# Exploring a minibinder interface, substitution by substitution

Our target is nucleoside 2-deoxyribosyltransferase from Pseudonocardiaceae.

Target sequence: MIYGPMYYEAPTPYIPLPGHPPRIFLAGGITGVQRWHDHAVDVIEDADLDVVILNPNREQFPIGDPAAGPEQVAWEQMMLHLPNTLTLMWFPESDPAVTVQPIAMYELGQAHGENRELVVGADPGYPRSADVTMLTRLSDARTGRRTTIHTALDPLLDEAITWLSARQEVHA

Starting minibinder: QYSPEEARVLLFAQMFRFVIAVESGDPRAAVRAFQDFKEVFERTPDDDYDRKLFDYFREKYREWLRQQ

The predicted pose of the binder on its target:
């Protein structure tokens, strides 16, 4: 590859056209969990693929801007629904008194219901990790898919890179 | 007039409609999505970020037109 992946962080939108490279959306816990998105970006960029990375975990959230929250939701929903886009869904461990990562769980339900391209994992320390497993198994039964459910981020990223790499061969 | 949050959501909604229309092979819907974006943008108070959004979307729209 003679150039690295493209990177878009909320709220900067990406508008794909025919022939644009595949996308990966880094779905999963943000608030109240350990930061994982920076590591994921680093791993994907090191793979040197022609890919657009969509990161909802913004470096700075403008406190006091009434448009910022609705803008974030609009950005996330638009990016998640772009064509030729892989949803990487990761549930890091969390304390249920702090968060059960409800937006990530909602987005998992969207991905299942819409039969979107999905790679999924949950840390065993995520309070609802058993629900992720059960709901994914039921979705697979309905759709005929065979989803590997990862328990660590790095194997999940490896599967994502395999998916993205297969799309690179078409461009060549 | 829209509140700032309503305006931003409506601007994103038109970009989203454009992407869907292009994916569906519906050029009339794609044109309408861009026209609707312009209408919302022109009825929103001046804002540097909204202007950057408009410039970006207009460039993608022009690129798409060249492919038609």
């Amino acid at each position: 590859m003679i150039y690295g992946p493209m990177y878009y962080e909320a709220p900067t939108p990406y508008i794909p056209l025919p022939g644009h490279p595949p996308r990966i959306f880094l779905a999963g816990g943000i608030t109240g969990v350990q930061r994982w998105h920076d590591h994921a970006v680093d791993v994907i960029e090191d793979a040197d693929l022609d890919v657009v990375i969509l990161n909802p975990n913004r470096e700075q959230f403008p406190i006091g801007d009434p448009a910022a929250g609705p803008e974030q939701v609009a950005w996330e929903q638009m990016m998640l629904h772009l064509p030729n886009t892989l949803t990487l869904m990761w549930f890091p461990e969390s304390d249920p008194a702090v968060t059960v990562q409800p937006i990530a769980m909602y987005e998992l339900g969207q991905a299942h219901g819409e039969n979107r391209e999905l790679v999924v994992g949950a840390d065993p320390g995520y309070p609802r990790s058993a629900d992720v497993t059960m709901l994914t198994r039921l979705s697979d039964a309905r759709t005929g898919r065979r989803t590997t459910i990862h328990t660590a981020l790095d194997p999940l990223l490896d599967e994502a890179i395999t998916w993205l790499s297969a799309r690179q061969e078409v461009h060549a | 007039q829209y509140s700032p949050e309503e305006a931003r959501v409506l601007l994103f909604a038109q970009m989203f409609r454009f992407v869907i229309a292009v994916e569906s092979g519906d050029p009339r819907a794609a044109v309408r999505a861009f026209q609707d974006f312009k209408e919302v943008f022109e009825r929103t108070p001046d804002d540097d970020y909204d202007r950057k959004l408009f410039d970006y979307f207009r460039e993608k729209y022009r690129e798409w037109l060249r492919q038609q």

Nothing here is measured in a lab: the structures and outcomes alike are computed predictions.

## K60->V

Seemingly, the K60->V mutant has higher predicted affinity than the starting design, our first reference. In binder helix 3, lysine rests against target I15, while valine reaches both I15 and L17. A compact, nonpolar side chain probably suits these greasy loop residues. This mutant becomes the reference.

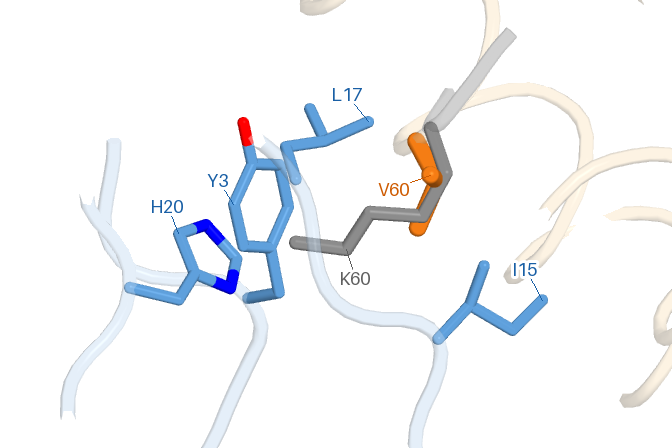
K60->V near target I15 and L17, with the old side chain gray, the new one orange and target residues blue. Throughout, dashed lines are the polar contacts of just the one model drawn; the text counts only contacts that most of the models share.

## F18->A

Predicted binding after F18->A is much weaker. From binder helix 1, phenylalanine covers target I15 and L17, but alanine makes no lasting contact. Binder V22 and V60 also lose contacts, and new ones from binder W64 and Q67 apparently cannot compensate. We keep F18.

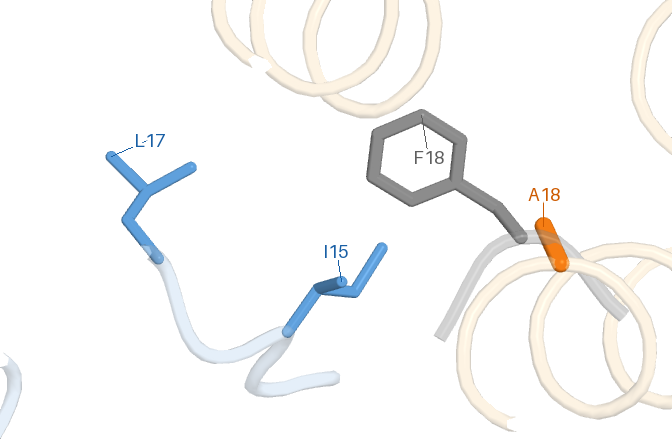
F18->A beside target I15 and L17.

## F18->I

With the reference as the baseline, F18->I sharply lowers predicted affinity. No reliable bound arrangement emerges, so we have no new contacts to inspect. Isoleucine is hydrophobic too, which suggests that covering target I15 and L17 takes the ring's size or shape. The reference stands.

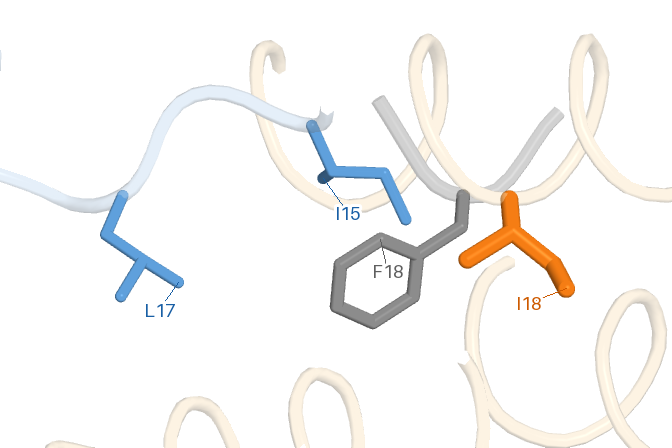
F18->I with target I15 and L17.

## E63->R

In terms of predicted binding, E63->R leaves the binder on par with the reference. This helix 3 glutamate touches target Y3 and L17, while arginine retains only L17. Charge seems to matter little here, and we stay with E63.

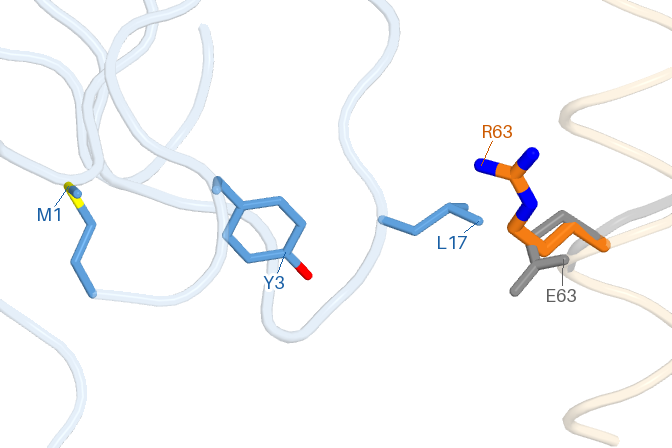
E63->R near target Y3 and L17.

## M15->R

The M15->R mutant's computed affinity is far below that of the reference. In binder helix 1, methionine nestles among target P13, I15 and M78. With arginine, the complex cannot be placed with confidence, plausibly because a bulky, charged group fits poorly among nonpolar neighbors. M15 stays.

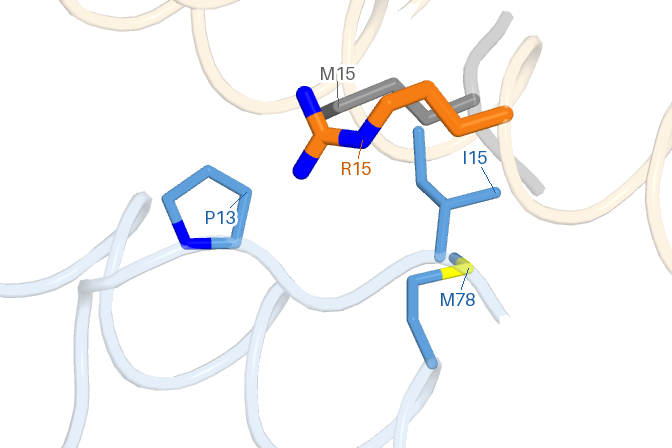
M15->R amid target P13, I15 and M78.

## Y56->W

Binding after Y56->W is predicted to be weaker. The helix 3 tyrosine leans on target I15 and hydrogen-bonds to its backbone. Tryptophan spreads over target P13, Y14 and I15 without that bond, while binder F18 loses target L17 and binder V19 loses target P16 and P83. The larger ring may be unsettling its neighbors, so the extra coverage brings no benefit. We retain Y56.

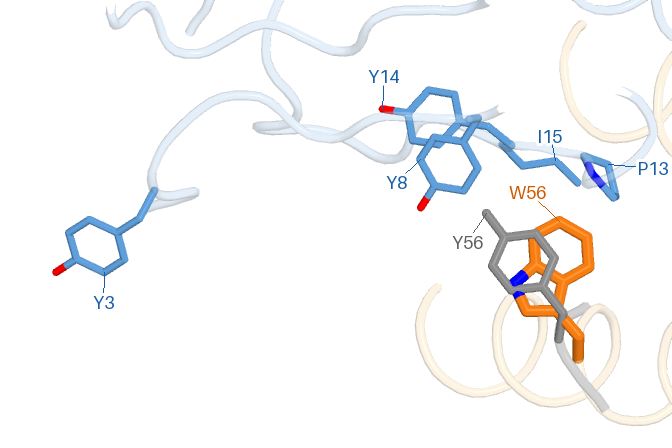
Y56->W alongside target P13, Y14 and I15.

## F16->I

Against the reference, F16->I keeps modelled affinity near baseline. In binder helix 1, phenylalanine meets M78 and H81 on a target helix, whereas isoleucine meets only M78. An aromatic ring appears dispensable here, but the substitution is not adopted.

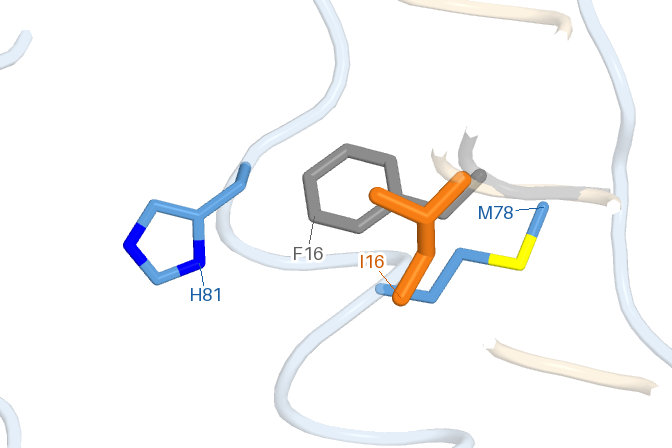
F16->I facing target M78 and H81.

## V60->W

For binding the target, V60->W is expected to make the binder far inferior to the reference. Valine sits against target I15 and L17, and tryptophan yields no trustworthy pose. Presumably its rigid double ring needs more room than this spot offers. V60 remains.

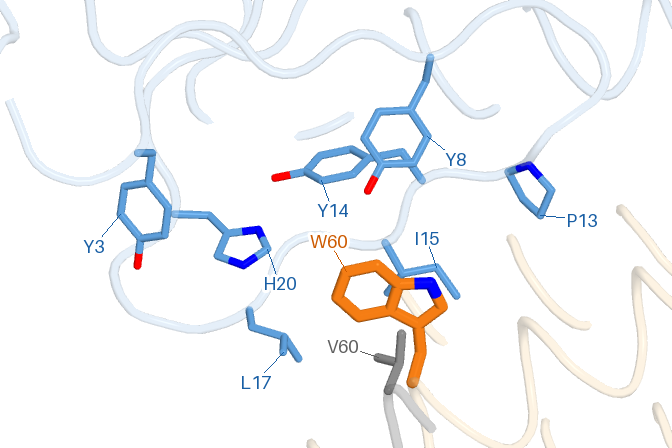
V60->W by the target stretch containing P13, Y14, I15 and L17.

## M15->F

The M15->F mutant shows much lower predicted affinity than the reference. Methionine's contacts with target P13, I15 and M78 give way to an uncertain placement. Since phenylalanine is nonpolar, charge alone cannot explain both losses at this position, and a slim, flexible chain is probably what fits. We keep M15.

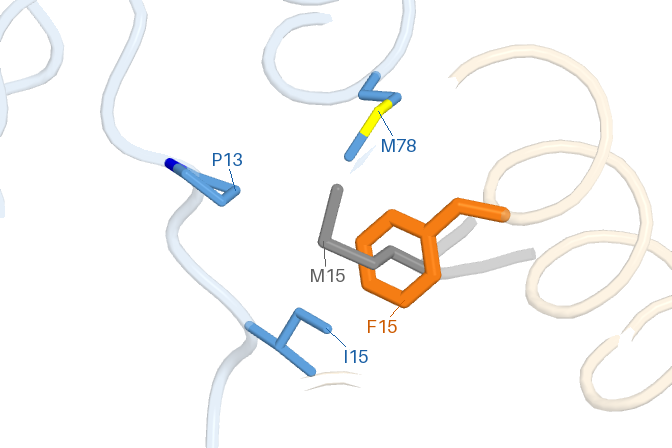
M15->F among target P13, I15 and M78.

## F18->N

Modelled binding after F18->N is far weaker, with no dependable structure for the complex. Asparagine is smaller and polar, an unlikely replacement for a ring lying across target I15 and L17. Together with alanine and isoleucine, it points to a need for a broad hydrophobic face. F18 stays.

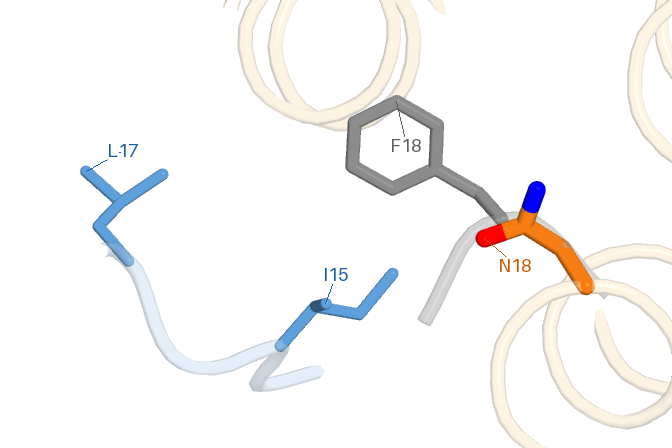
F18->N next to target I15 and L17.

## E23->D

Relative to the reference, E23->D raises predicted affinity. The side chain, in binder helix 1, gets shorter and keeps its negative charge. Both versions touch P83 in a target loop, so the contacts do not explain the gain. K60->V/E23->D is now the reference.

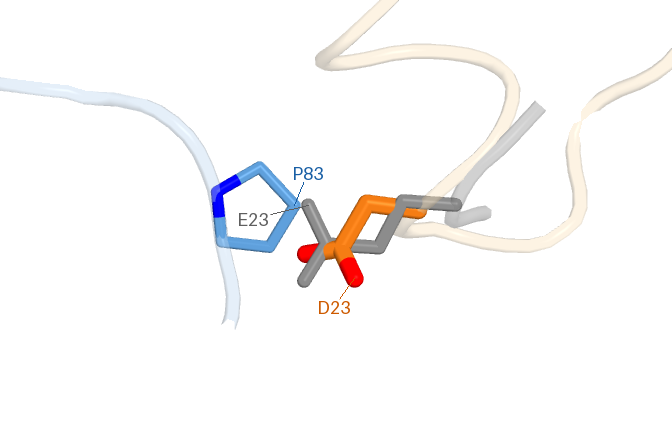
E23->D beside target P83.

## F16->L

In computed binding, F16->L makes the binder superior to the reference. Leucine preserves the contacts with target M78 and H81, the second of which isoleucine misses. It also favors helices and may fit more comfortably than the ring, though the partners are unchanged. Our reference becomes K60->V/E23->D/F16->L.

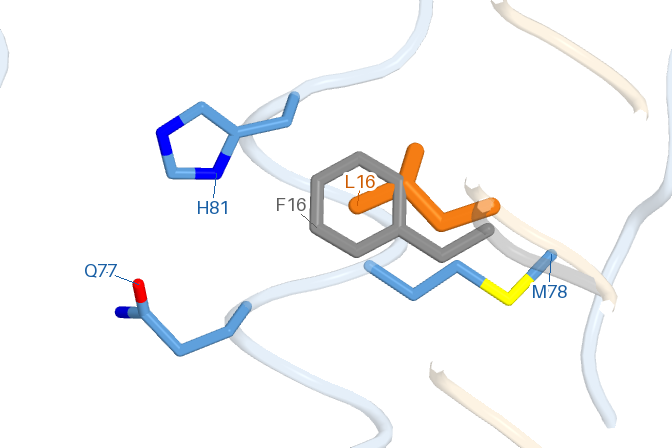
F16->L opposite target Q77, M78 and H81.

## Y49->R

The Y49->R mutant's predicted affinity exceeds that of the reference. Tyrosine, in binder helix 3, touches target P11 and E71 and hydrogen-bonds to the P11 backbone. Arginine trades these for a salt bridge with E71, and binder F12 picks up a contact with E71 too. A positive charge plausibly suits this acidic spot on the target's helix. We carry R49 into the reference.

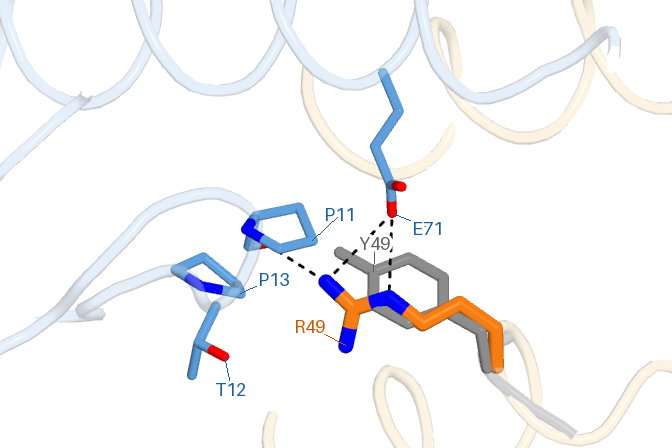
Y49->R near target P11 and E71.

## Y56->I

Predicted binding after Y56->I is about the same. Isoleucine keeps target P13 but gives up both the packing and the backbone hydrogen bond with target I15. Binder R49 also loses its salt bridge, and binder D50 comes near the like-charged target E71.

The contacts do not tell us why this costs so little. Still, the hydrogen bond looks optional, making bulk the likelier problem with tryptophan. We stay with Y56.

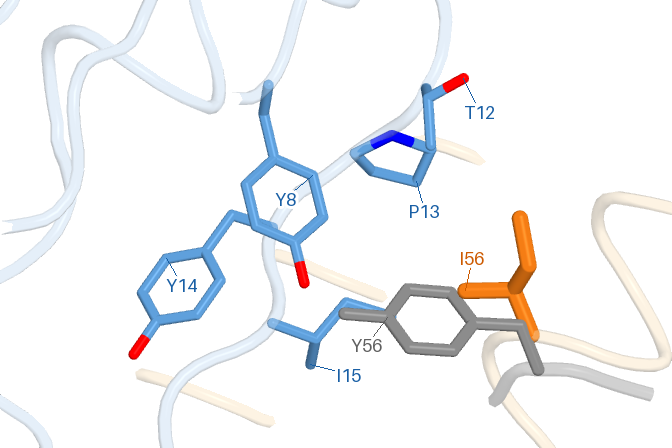
Y56->I alongside target P13, Y14 and I15.

## F12->Y

Taking the reference as the baseline, F12->Y leaves expected affinity essentially level. Either ring, projecting from binder helix 1, lies against target P13, E71, A74, W75 and M78. Tyrosine adds hydrogen bonds to target E71 and the P11 backbone, but these may merely repay the cost of taking its hydroxyl out of water. F12 is retained.

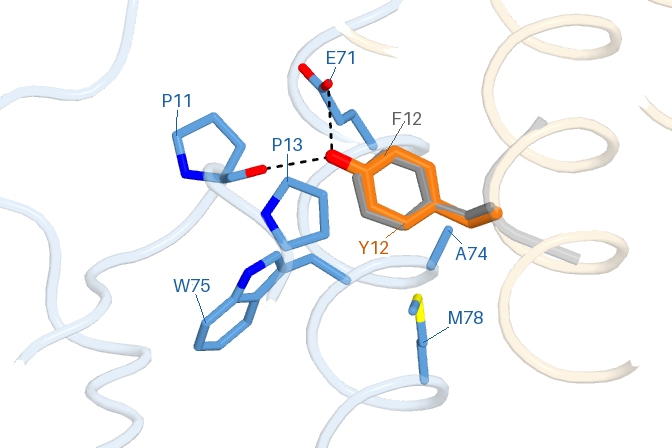
F12->Y surrounded by target P11, P13, E71, A74, W75 and M78.

## V60->L

In terms of modelled binding, V60->L leaves the binder well behind the reference. Leucine still meets target I15 and L17, but binder F18 loses I15, and binder F12 and R49 lose their contacts with target E71.

Perhaps branched or rigid bulk beyond valine's size shifts the whole binder, whereas the original lysine can bend aside. We keep V60.

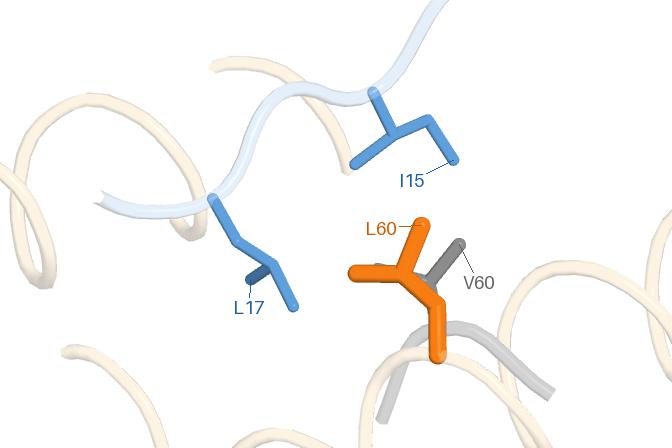
V60->L against target I15 and L17.

## L16->P

The L16->P mutant has far lower computed affinity than the reference. The binder's new proline holds target M78 but not H81. Binder V9 also loses target P70, binder V19 loses target I15, and the binder's R49 salt bridge disappears.

Isoleucine misses H81 without such a penalty, so the likelier cause is proline distorting helix 1, where it cannot donate a backbone hydrogen bond. L16 stays.

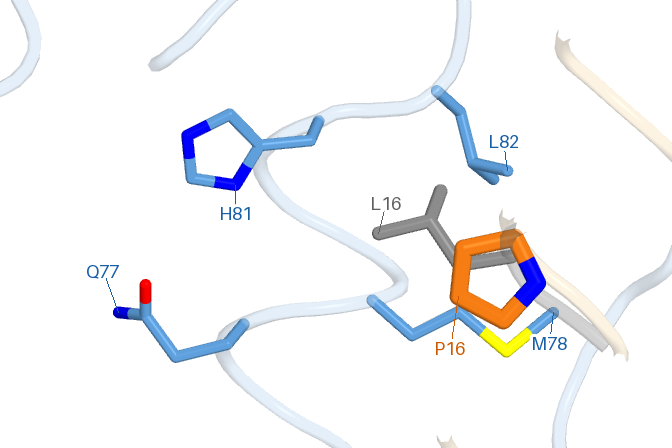
L16->P near target Q77, M78, H81 and L82.

## E63->D

Binding after E63->D is predicted to be about unchanged. Glutamate rests on target L17, while the shorter aspartate only grazes it. As with arginine, this suggests that the position contributes little. The reference keeps E63.

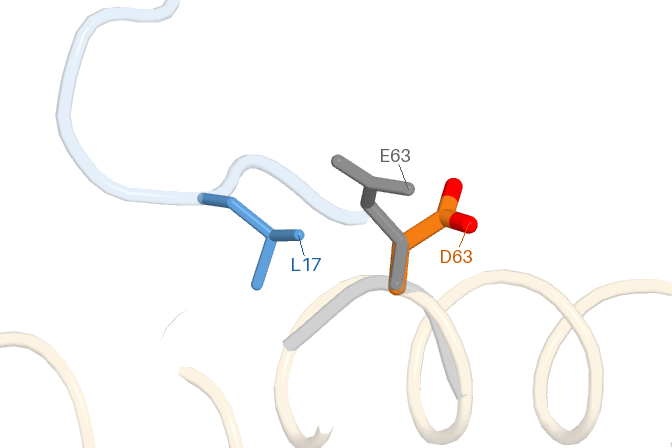
E63->D beside target L17.

## K60->V/E23->D/F16->L/Y49->R

This brings us to the best design overall. It has a confidently modelled interface and is predicted to bind far better than the starting design.

Final minibinder: QYSPEEARVLLFAQMLRFVIAVDSGDPRAAVRAFQDFKEVFERTPDDDRDRKLFDYFREVYREWLRQQ

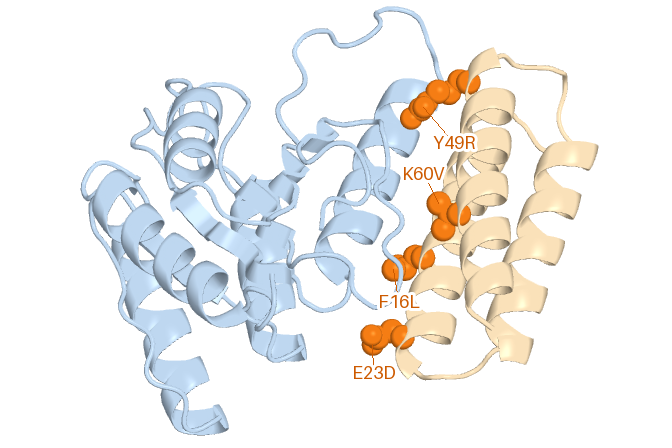
The whole final complex, with the target pale blue, the binder pale orange and the side chains that differ from the start as orange spheres.

## What this target wants from a binder

The predictions favor closely fitted hydrophobic side chains against the target's loop from P13 to P18 and its helical face around M78. Binder positions 15, 18 and 60 are the most sensitive. They favor flexible methionine at 15, a broad phenylalanine ring at 18 and compact valine at 60, all converging on target I15.

Along the target's helix, the predictions favor leucine at binder position 16 and accept either phenylalanine or tyrosine at 12. Binder R49 joins binder R8 in pairing with target E71. Aspartate is preferred to glutamate at binder position 23, for unclear reasons, while 63 tolerates either charge and 56 accepts tyrosine or isoleucine.

The predictions argue against replacing the binder's ring at 18 with something smaller, putting arginine or phenylalanine at 15, enlarging 60 to leucine or tryptophan, placing tryptophan at 56, or introducing proline at 16. Throughout, they seem to reward the right shape more than extra contacts or hydrogen bonds.